The target is transcription elongation factor GreA.

Target sequence: MRKHRLTAESLENLKSEYNNLVNVDRVEVIEEIKAARANGDLSENADYETALDKQKVIEGRIAEIKVILDNHEIISSEGTSDSSGVVKIGSKVKILEIDENMEYGYEILGSVDNNPSMGRISNECPLAKAMLGRKVGEVVEVQNIAAPYKVKILEIL

Starting minibinder sequence: GLTPAQRALLRRILYGMRRALVIYLGNPPEELFEAINEFLNDVGKADAAKRKAQMEKIQSLMNFENEDLRREMNELVARYKRLEAAAAQ

Folding the sequences together gives this model.
Amino acid sequence: MRKHRLTAESLENLKSEYNNLVNVDRVEVIEEIKAARANGDLSENADYETALDKQKVIEGRIAEIKVILDNHEIISSEGTSDSSGVVKIGSKVKILEIDENMEYGYEILGSVDNNPSMGRISNECPLAKAMLGRKVGEVVEVQNIAAPYKVKILEIL
Amino acid sequence: GLTPAQRALLRRILYGMRRALVIYLGNPPEELFEAINEFLNDVGKADAAKRKAQMEKIQSLMNFENEDLRREMNELVARYKRLEAAAAQ
């Protein structure tokens, strides 16, 4: 049986993509299909067929990633620090938002280098403050907001 | 009411709003953050009229100068509207 050869980073990216496909994209496309059918719009046959095609793409990608996740081996991971480091300014981290059960990757930057759409967060934001100084495996609480919530540090890159 | 799948999608929309506020603003507006959390707490209990009122409250509190935040929040509102359209079947 041939195994897919992945870096640790590639594996975590696939897990994150898989979680998003299953928990967000799949659910959303099912609702889009329902809306297209129920809308009463006579042009919705094309919209309905487009939504069905989107569903097929999503399900196909889910199945593809599942095969890889079930049958892979990790090759050398340069620059990955499993449990020996702490989160610092400049760190790239992968986290699990526990309530949502979704994985996200962030790079923690100085206060002037904030670009959240690219996954770059300020060291002053509540999420970064909760993670600074912590290690892989720790569950930390994002505080100083109206409703604190928990994240788990999965990886420091 | 909403199906379990629809409730899960609604929660992800609201979590997405909360996440965006935390990331983009650092110190998100307290009243807006609380409105999102109140809606999260009511997802399994609220009827359609209550959900609409709660989203309208959230939208009334949105006033962002950051264009990327505004775009992300508006996309989440659009996802919510599609969810409610499907639920009205």
């Amino acid at each position: 049986m041939r195994k897919h050869r992945l870096t640790a980073e590639s594996l975590e990216n696939l897990k994150s993509e898989y979680n998003n496909l299953v928990n967000v994209d799949r659910v959303e496309v099912i609702e889009e299909i329902k809306a297209a059918r129920a809308n009463g719009d006579l042009s919705e046959n094309a919209d309905y067929e487009t939504a069905l095609d989107k569903q097929k793409v999503i399900e196909g990608r889910i199945a593809e990633i599942k095969v890889i996740l079930d049958n892979h081996e990790i090759i050398s991971s340069e620059g990955t620090s499993d449990s020996s480091g702490v989160v610092k300014i400049g760190s790239k981290v992968k986290i699990l938002e526990i309530d949502e059960n979704m994985e996200y990757g962030y790079e923690i930057l100085g206060s002037v280098d904030n670009n959240p759409s690219m996954g770059r967060i300020s060291n002053e934001c509540p999420l970064a403050k909760a993670m600074l100084g912590r290690k892989v495996g720790e569950v930390v609480e994002v505080q100083n907001i109206a409703a604190p919530y928990k994240v788990k540090i999965l990886e420091i890159l | 009411g909403l199906t379990p799948a629809q409730r899960a999608l609604l929660r992800r929309i609201l979590y997405g709003m909360r996440r965006a506020l935390v990331i983009y603003l650092g110190n998100p507006p307290e009243e807006l953050f609380e409105a999102i959390n109140e809606f999260l707490n009511d997802v399994g209990k609220a009827d359609a009229a209550k959900r609409k009122a709660q989203m309208e409250k959230i939208q009334s509190l949105m006033n962002f100068e950051n264009e990327d935040l505004r775009r992300e929040m508006n996309e989440l509102v659009a996802r919510y509207k599609r969810l409610e359209a499907a639920a009205a079947q």

All structures and binding effects here are computed predictions, not experimental measurements.

## Variant 1

Q: What does Glu34→Arg, in the binder's second helix, do?

A: It is expected to help greatly, and is kept. The starting design cannot be placed reliably on the target, whereas this variant docks with Arg34 against the target's Ala146. Reversing the charge may suit an acidic target, though this contact alone does not explain so large a gain.

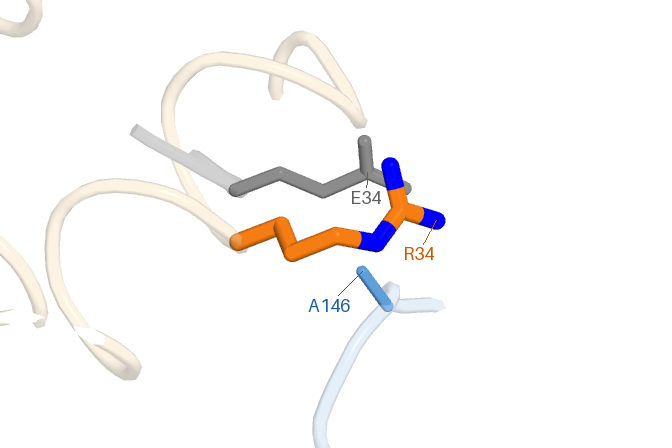
Glu34→Arg beside Ala146, with the old side chain gray, the new one orange and the target residue blue. Each close-up shows one of several predicted models, with close polar atoms joined by dashes; the discussion ignores those that don't recur across predictions.

## Variant 2

Q: What if Tyr15→Phe in the first helix accompanies Phe33→Gln in the second?

A: The pair is expected to hurt, and is dropped. Phe15 still touches the target's Asp99 and Glu100 but lacks the hydroxyl that bonded to the Asp99 backbone. Gln33 keeps target contacts at Ile145 and Ala146 and hydrogen-bonds to the latter's backbone, but loses Ala147 and Tyr149. Either loss could matter.

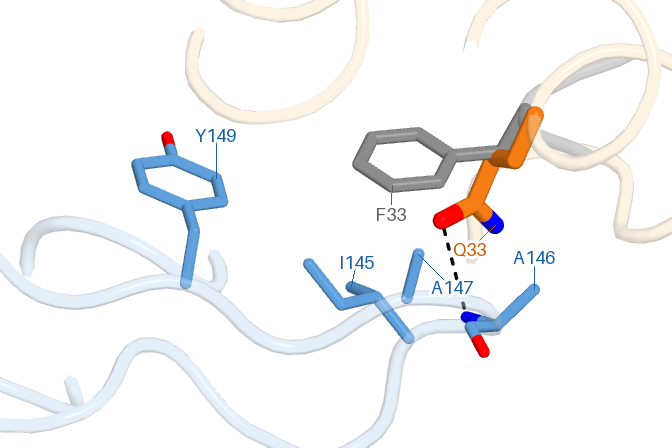
Phe33→Gln with the target's Ile145, Ala146, Ala147 and Tyr149.

## Variant 3

Q: How does Gly26→Pro fare in the loop after the first helix?

A: This change is expected to help, and joins Arg34 in the best design so far. Both residues only graze the target's Glu124, Cys125 and Pro126, so contacts offer no explanation. Proline may stiffen the loop in a useful shape.

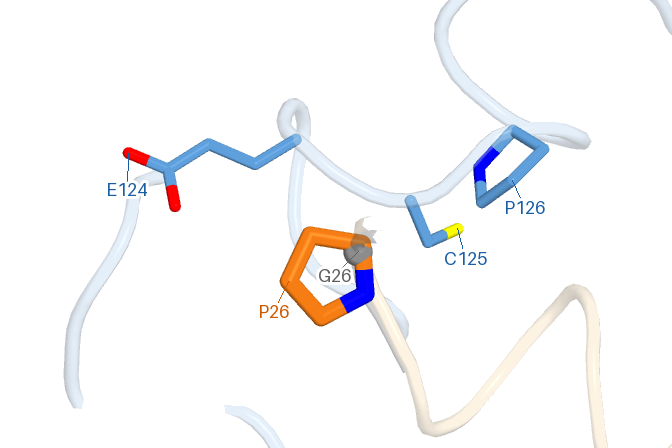
Gly26→Pro near the target's Glu124, Cys125 and Pro126.

## Variant 4

Q: What comes of Val22→Ala in the first helix?

A: It is expected to hurt, so valine stays. Alanine preserves the backbone hydrogen bond to the target's Leu127 and the contact with Tyr149, but no longer reaches Pro126. The smaller side chain probably leaves this nonpolar patch underfilled.

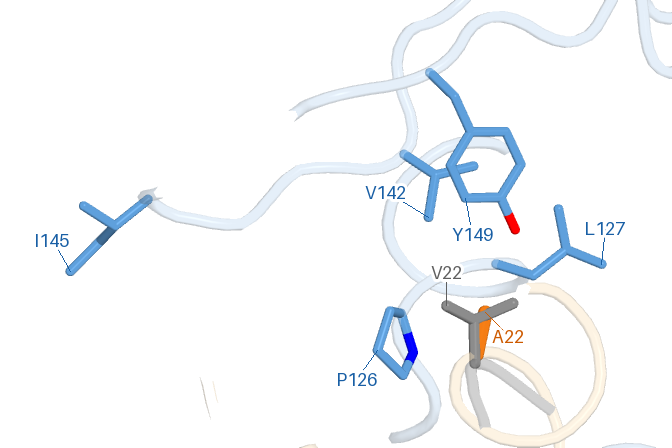
Val22→Ala among the target's Pro126, Leu127, Val142, Ile145 and Tyr149.

## Variant 5

Q: How does Tyr15→Arg affect the design?

A: Arginine is expected to hurt badly, and is rejected. It forms a salt bridge with the target's Glu100 but gives up tyrosine's hydrogen bond to the Asp99 backbone. The binder's Arg19 also loses its own bridge to Glu100, suggesting that the two arginines compete for one partner.

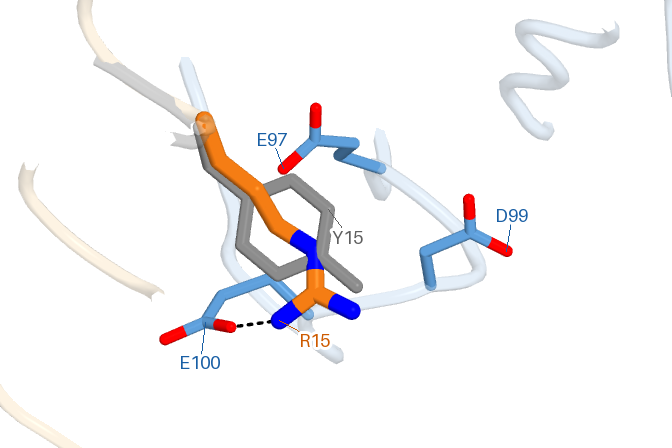
Tyr15→Arg beside the target's Glu97, Asp99 and Glu100.

## Variant 6

Q: What happens with Arg18→Tyr and Val22→Lys, both in the first helix?

A: Together they are expected to hurt severely, and neither is kept. The binder no longer docks reliably. Arg18 had a salt bridge with the target's Asp99, which tyrosine cannot make, while lysine puts a charge where valine met the target's Pro126 and Tyr149. Either could be responsible.

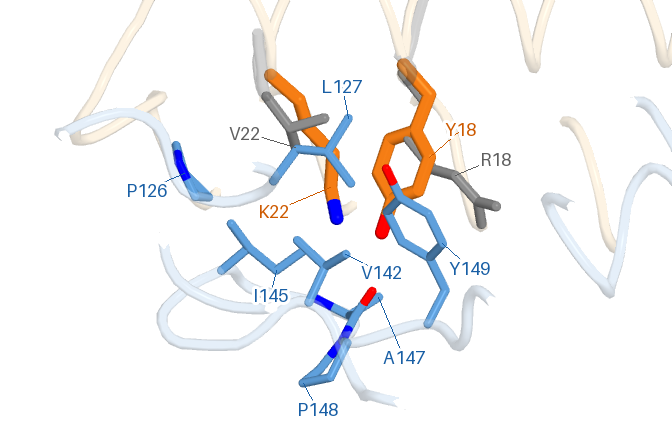
Val22→Lys and Arg18→Tyr laid onto the earlier pose, near target residues including Pro126, Leu127 and Tyr149.

## Variant 7

Q: What is the effect of Leu25→Trp in the binder's loop?

A: The change is expected to hurt, so leucine remains. Leucine brushes the target's Cys125 and Pro126, and tryptophan only Pro126. Next door, the binder's Tyr24 stops packing against the target's Ser117. The bulky ring may disturb its neighbor, outweighing contacts gained elsewhere.

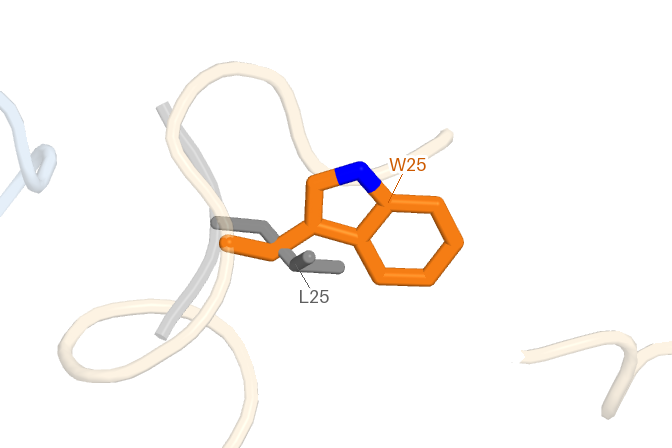
Leu25→Trp with the old binder laid onto the new pose and no target residue close enough to draw.

## Variant 8

Q: How do Tyr15→Phe and Tyr24→His fare together in the first helix?

A: They are expected to make little difference, and both tyrosines stay. Phe15 loses the hydrogen bond to the target's Asp99, while His24 keeps the target's Pro116 but lets go of Ser117. This tolerance hints that Phe33→Gln was the costly part of variant 2, although no variant isolates it.

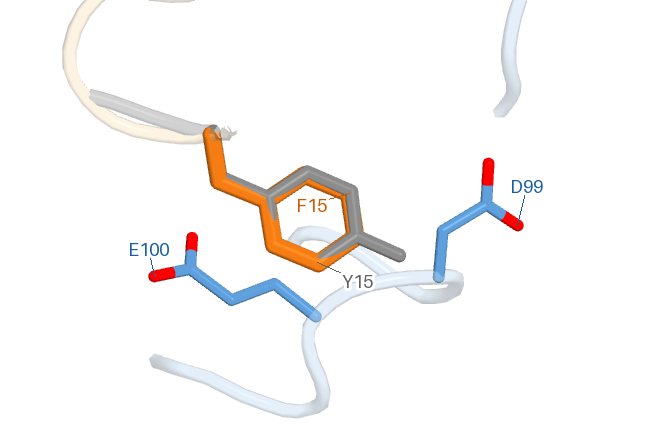
Tyr15→Phe beside the target's Asp99 and Glu100.

## Variant 9

Q: What follows from Arg19→Ala in the first helix plus Leu25→Val?

A: This combination is expected to hurt greatly, and is discarded. Arg19 forms salt bridges with the target's Glu97 and Glu100 and a hydrogen bond with Tyr104. Alanine makes none of these, and the binder shifts. Position 25 has only glancing contact either way, so losing arginine is the likelier cause.

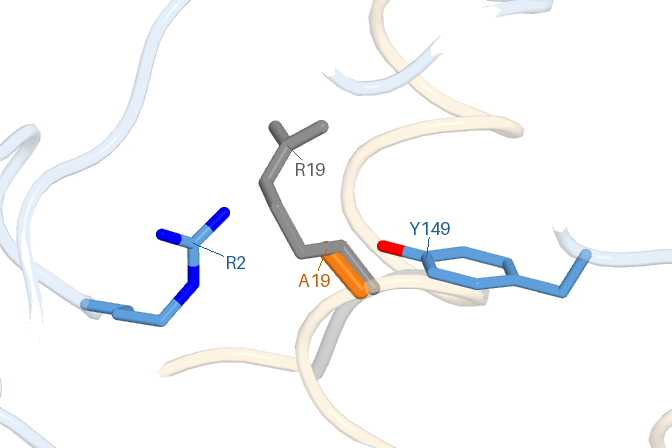
Arg19→Ala with the target's Arg2 and Tyr149, the old binder laid onto the new pose.

## Variant 10

Q: What does Asn63→His do in a later binder loop?

A: It is expected to be neutral, and is not adopted. Neither side chain has a lasting contact with the target, which probably explains the indifference.

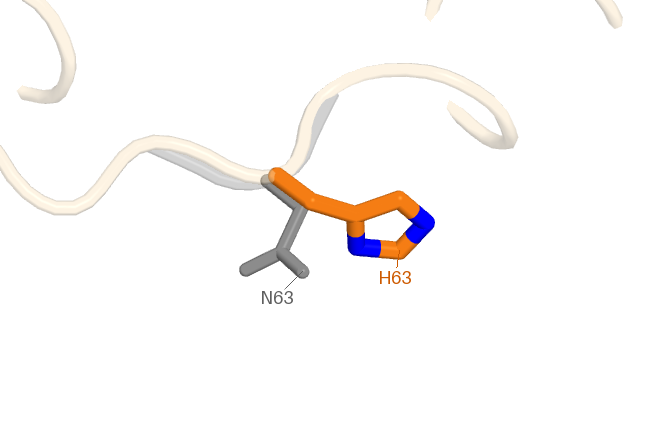
Asn63→His, with no target residue near enough to show.

## Variant 11

Q: How does the design respond to Val22→Tyr with Pro26→Met?

A: The changes are expected to hurt sharply, and both are dropped. No reliable docking remains. Tyrosine may be too large for valine's place against the target's Pro126 and Tyr149, and methionine may loosen the loop, but their effects cannot be separated.

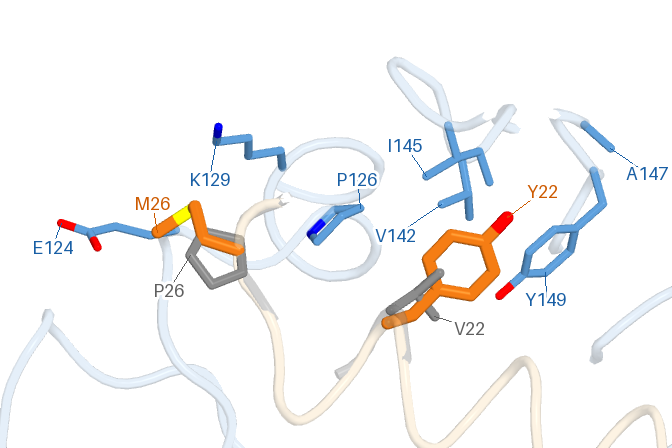
Val22→Tyr and Pro26→Met laid onto the earlier pose, near target residues including Glu124, Pro126 and Tyr149.

## Variant 12

Q: What about Ile23→Met in the first helix, together with Arg34→Gly?

A: The pair is expected to hurt a great deal, and is set aside. Methionine retains isoleucine's contacts with the target's Tyr106, Pro116 and Ile121 but misses Leu127. Position 34 only skims the target's Ala146 before and after, yet glycine may weaken the second helix, where Phe33 loses the target's Ala146 and Ala147. Both changes could contribute.

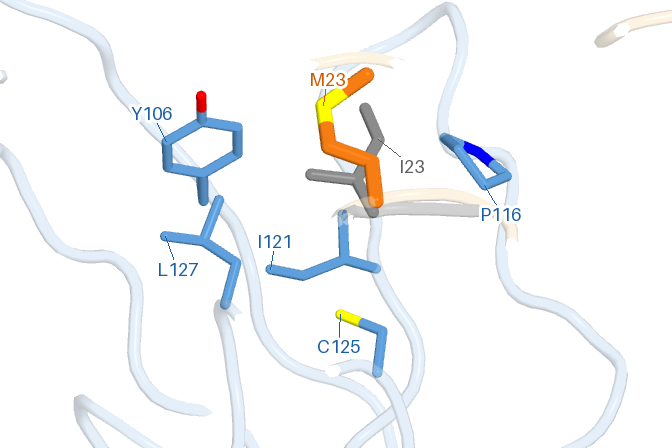
Ile23→Met among the target's Tyr106, Pro116, Ile121, Cys125 and Leu127, the old binder laid onto the new pose.

## Variant 13

Q: How does Val22→Thr compare with the best design so far?

A: Threonine is expected to hurt, so valine stays. It keeps the backbone bond to the target's Leu127, touches Val142 and Ile145 and adds a hydrogen bond to Tyr149, but loses Pro126. Since the two side chains are similar in shape, burying a hydroxyl may cost more than the new bond returns.

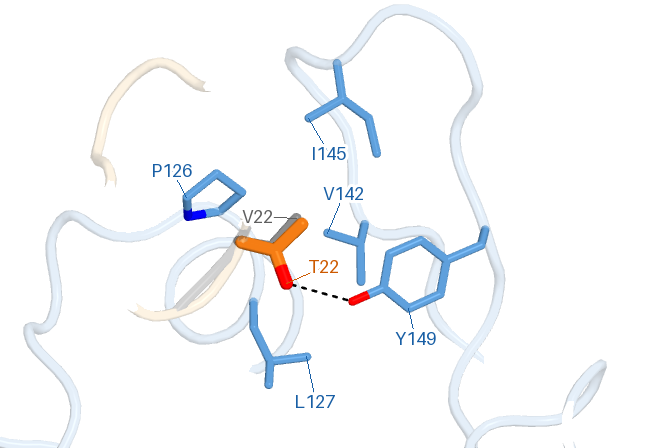
Val22→Thr among the target's Pro126, Leu127, Val142, Ile145 and Tyr149, the old binder laid onto the new pose.

## Variant 14

Q: What do Glu30→Ala and Asn37→Gln do in the second helix?

A: They are expected to help, and both are carried forward. Ala30 touches the target's Ala146 more lightly than glutamate did, while the binder's Arg34 settles against it. Gln37 meets the target's Ala147 as asparagine did. These modest differences explain little; a steadier helix or less negative charge may be behind the gain.

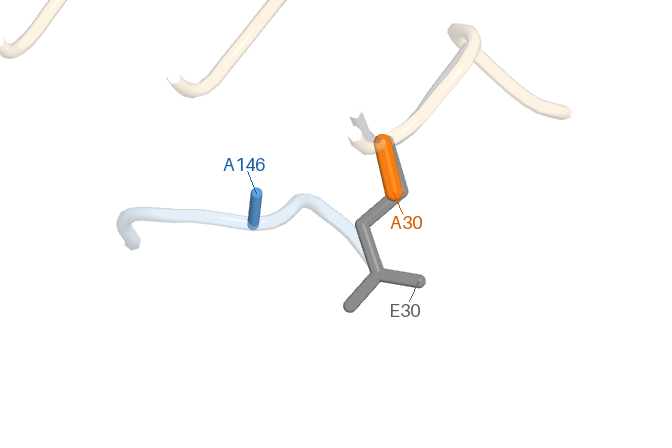
Glu30→Ala beside the target's Ala146, the old binder laid onto the new pose.

## Variant 15

Q: What results from Gln6→His, early in the first helix?

A: Little change is expected, and glutamine is retained. Gln6 rests against the target's Glu31 and hydrogen-bonds to it, whereas histidine finds no steady partner. That bond appears dispensable.

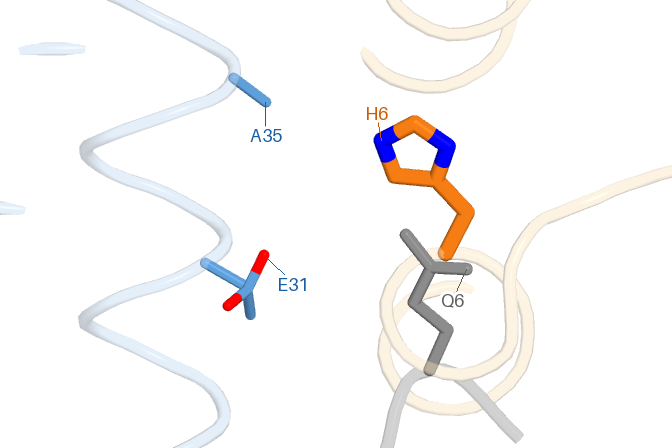
Gln6→His near the target's Glu31 and Ala35.

## Variant 16

Q: How does Ala86→Arg fare in the fourth helix?

A: It is expected neither to help nor to hurt, so alanine stays. Alanine touches the target's Glu31, but arginine makes no lasting contact. A nearby opposite charge does not guarantee a salt bridge.

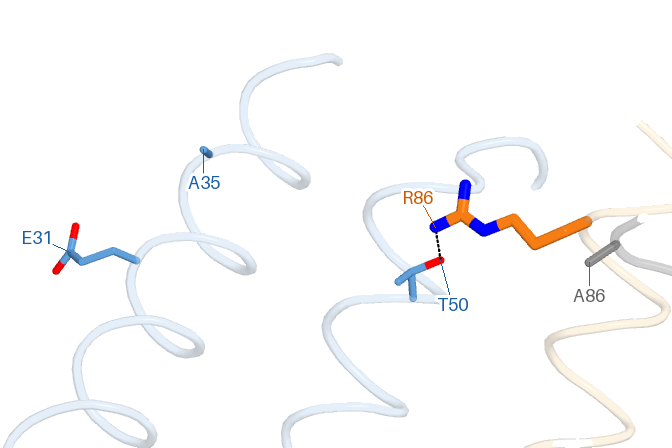
Ala86→Arg near the target's Glu31, Ala35 and Thr50.

## Variant 17

Q: What if Tyr24→Asn is paired with Pro28→Lys in the adjoining loop?

A: This variant is expected to hurt heavily, and is rejected. Asn24 keeps the target's Pro116 but loses Ser117, and Lys28 gives up proline's packing against the target's Pro126 and Ile145. The binder's Val22 and Phe33 lose contacts too. Variant 8 tolerated losing Ser117, which points toward Pro28→Lys without clearing asparagine.

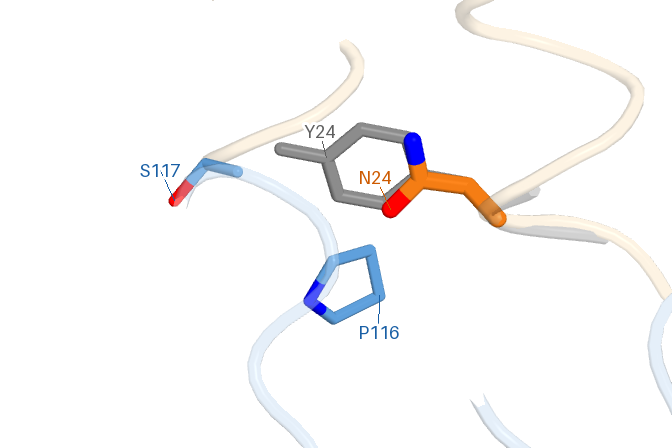
Tyr24→Asn beside the target's Pro116 and Ser117.

## Variant 18

Q: What does Ala86→Glu do?

A: It is expected to leave things much the same, and is not kept. Glutamate loses alanine's contact with the target's Glu31 and gains no steady replacement. With either charge tolerated, this position seems peripheral.

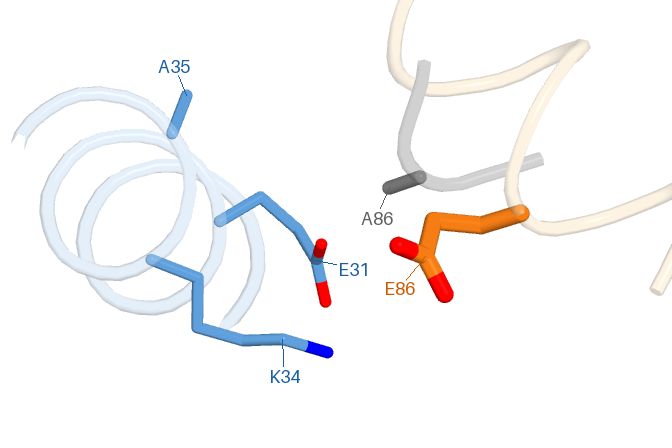
Ala86→Glu near the target's Glu31, Lys34 and Ala35.

## What the predictions favor

The best design overall is variant 14, which carries Gly26→Pro, Glu30→Ala, Glu34→Arg and Asn37→Gln. It is predicted to be far better than the start, with a confidently modelled interface.

Final sequence: GLTPAQRALLRRILYGMRRALVIYLPNPPAELFRAIQEFLNDVGKADAAKRKAQMEKIQSLMNFENEDLRREMNELVARYKRLEAAAAQ

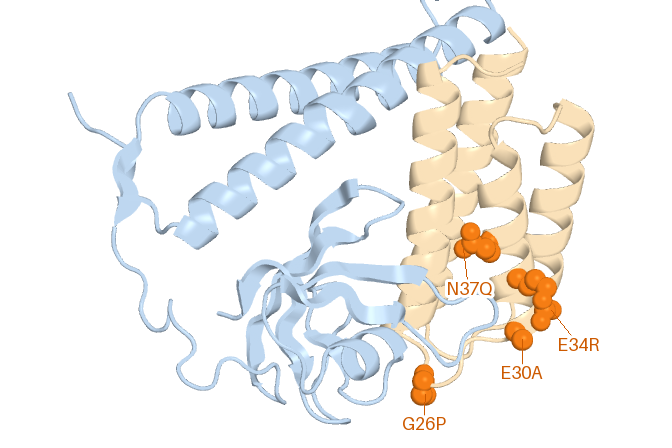
The final complex, with the target pale blue, the binder pale orange and side chains that differ from the start as orange spheres.

The predictions favor a closely fitted nonpolar center. The binder's Val22 sits against the target's Pro126, Val142, Ile145 and Tyr149, and its Ile23 against the target's Tyr106, Pro116, Ile121 and Leu127. The binder's Pro28 and Phe33 extend this packing around the target's Ile145, though they and Ile23 were changed only in pairs.

Beside that center, the target's acidic Glu97, Asp99 and Glu100 are best met by arginines at binder positions 18 and 19 and an aromatic ring at 15. The predictions also favor Pro26 in the binder's loop, and Arg34 with the Ala30 and Gln37 pair facing the target's Ala146 and Ala147. Binder positions 6, 63 and 86 tolerate the changes tried.

They argue against shrinking Val22 or making it polar, placing arginine at 15 or tryptophan at 25, and leaving glutamate at 34. Paired changes also caution against bulk at 22 and against removing the arginines at 18 and 19.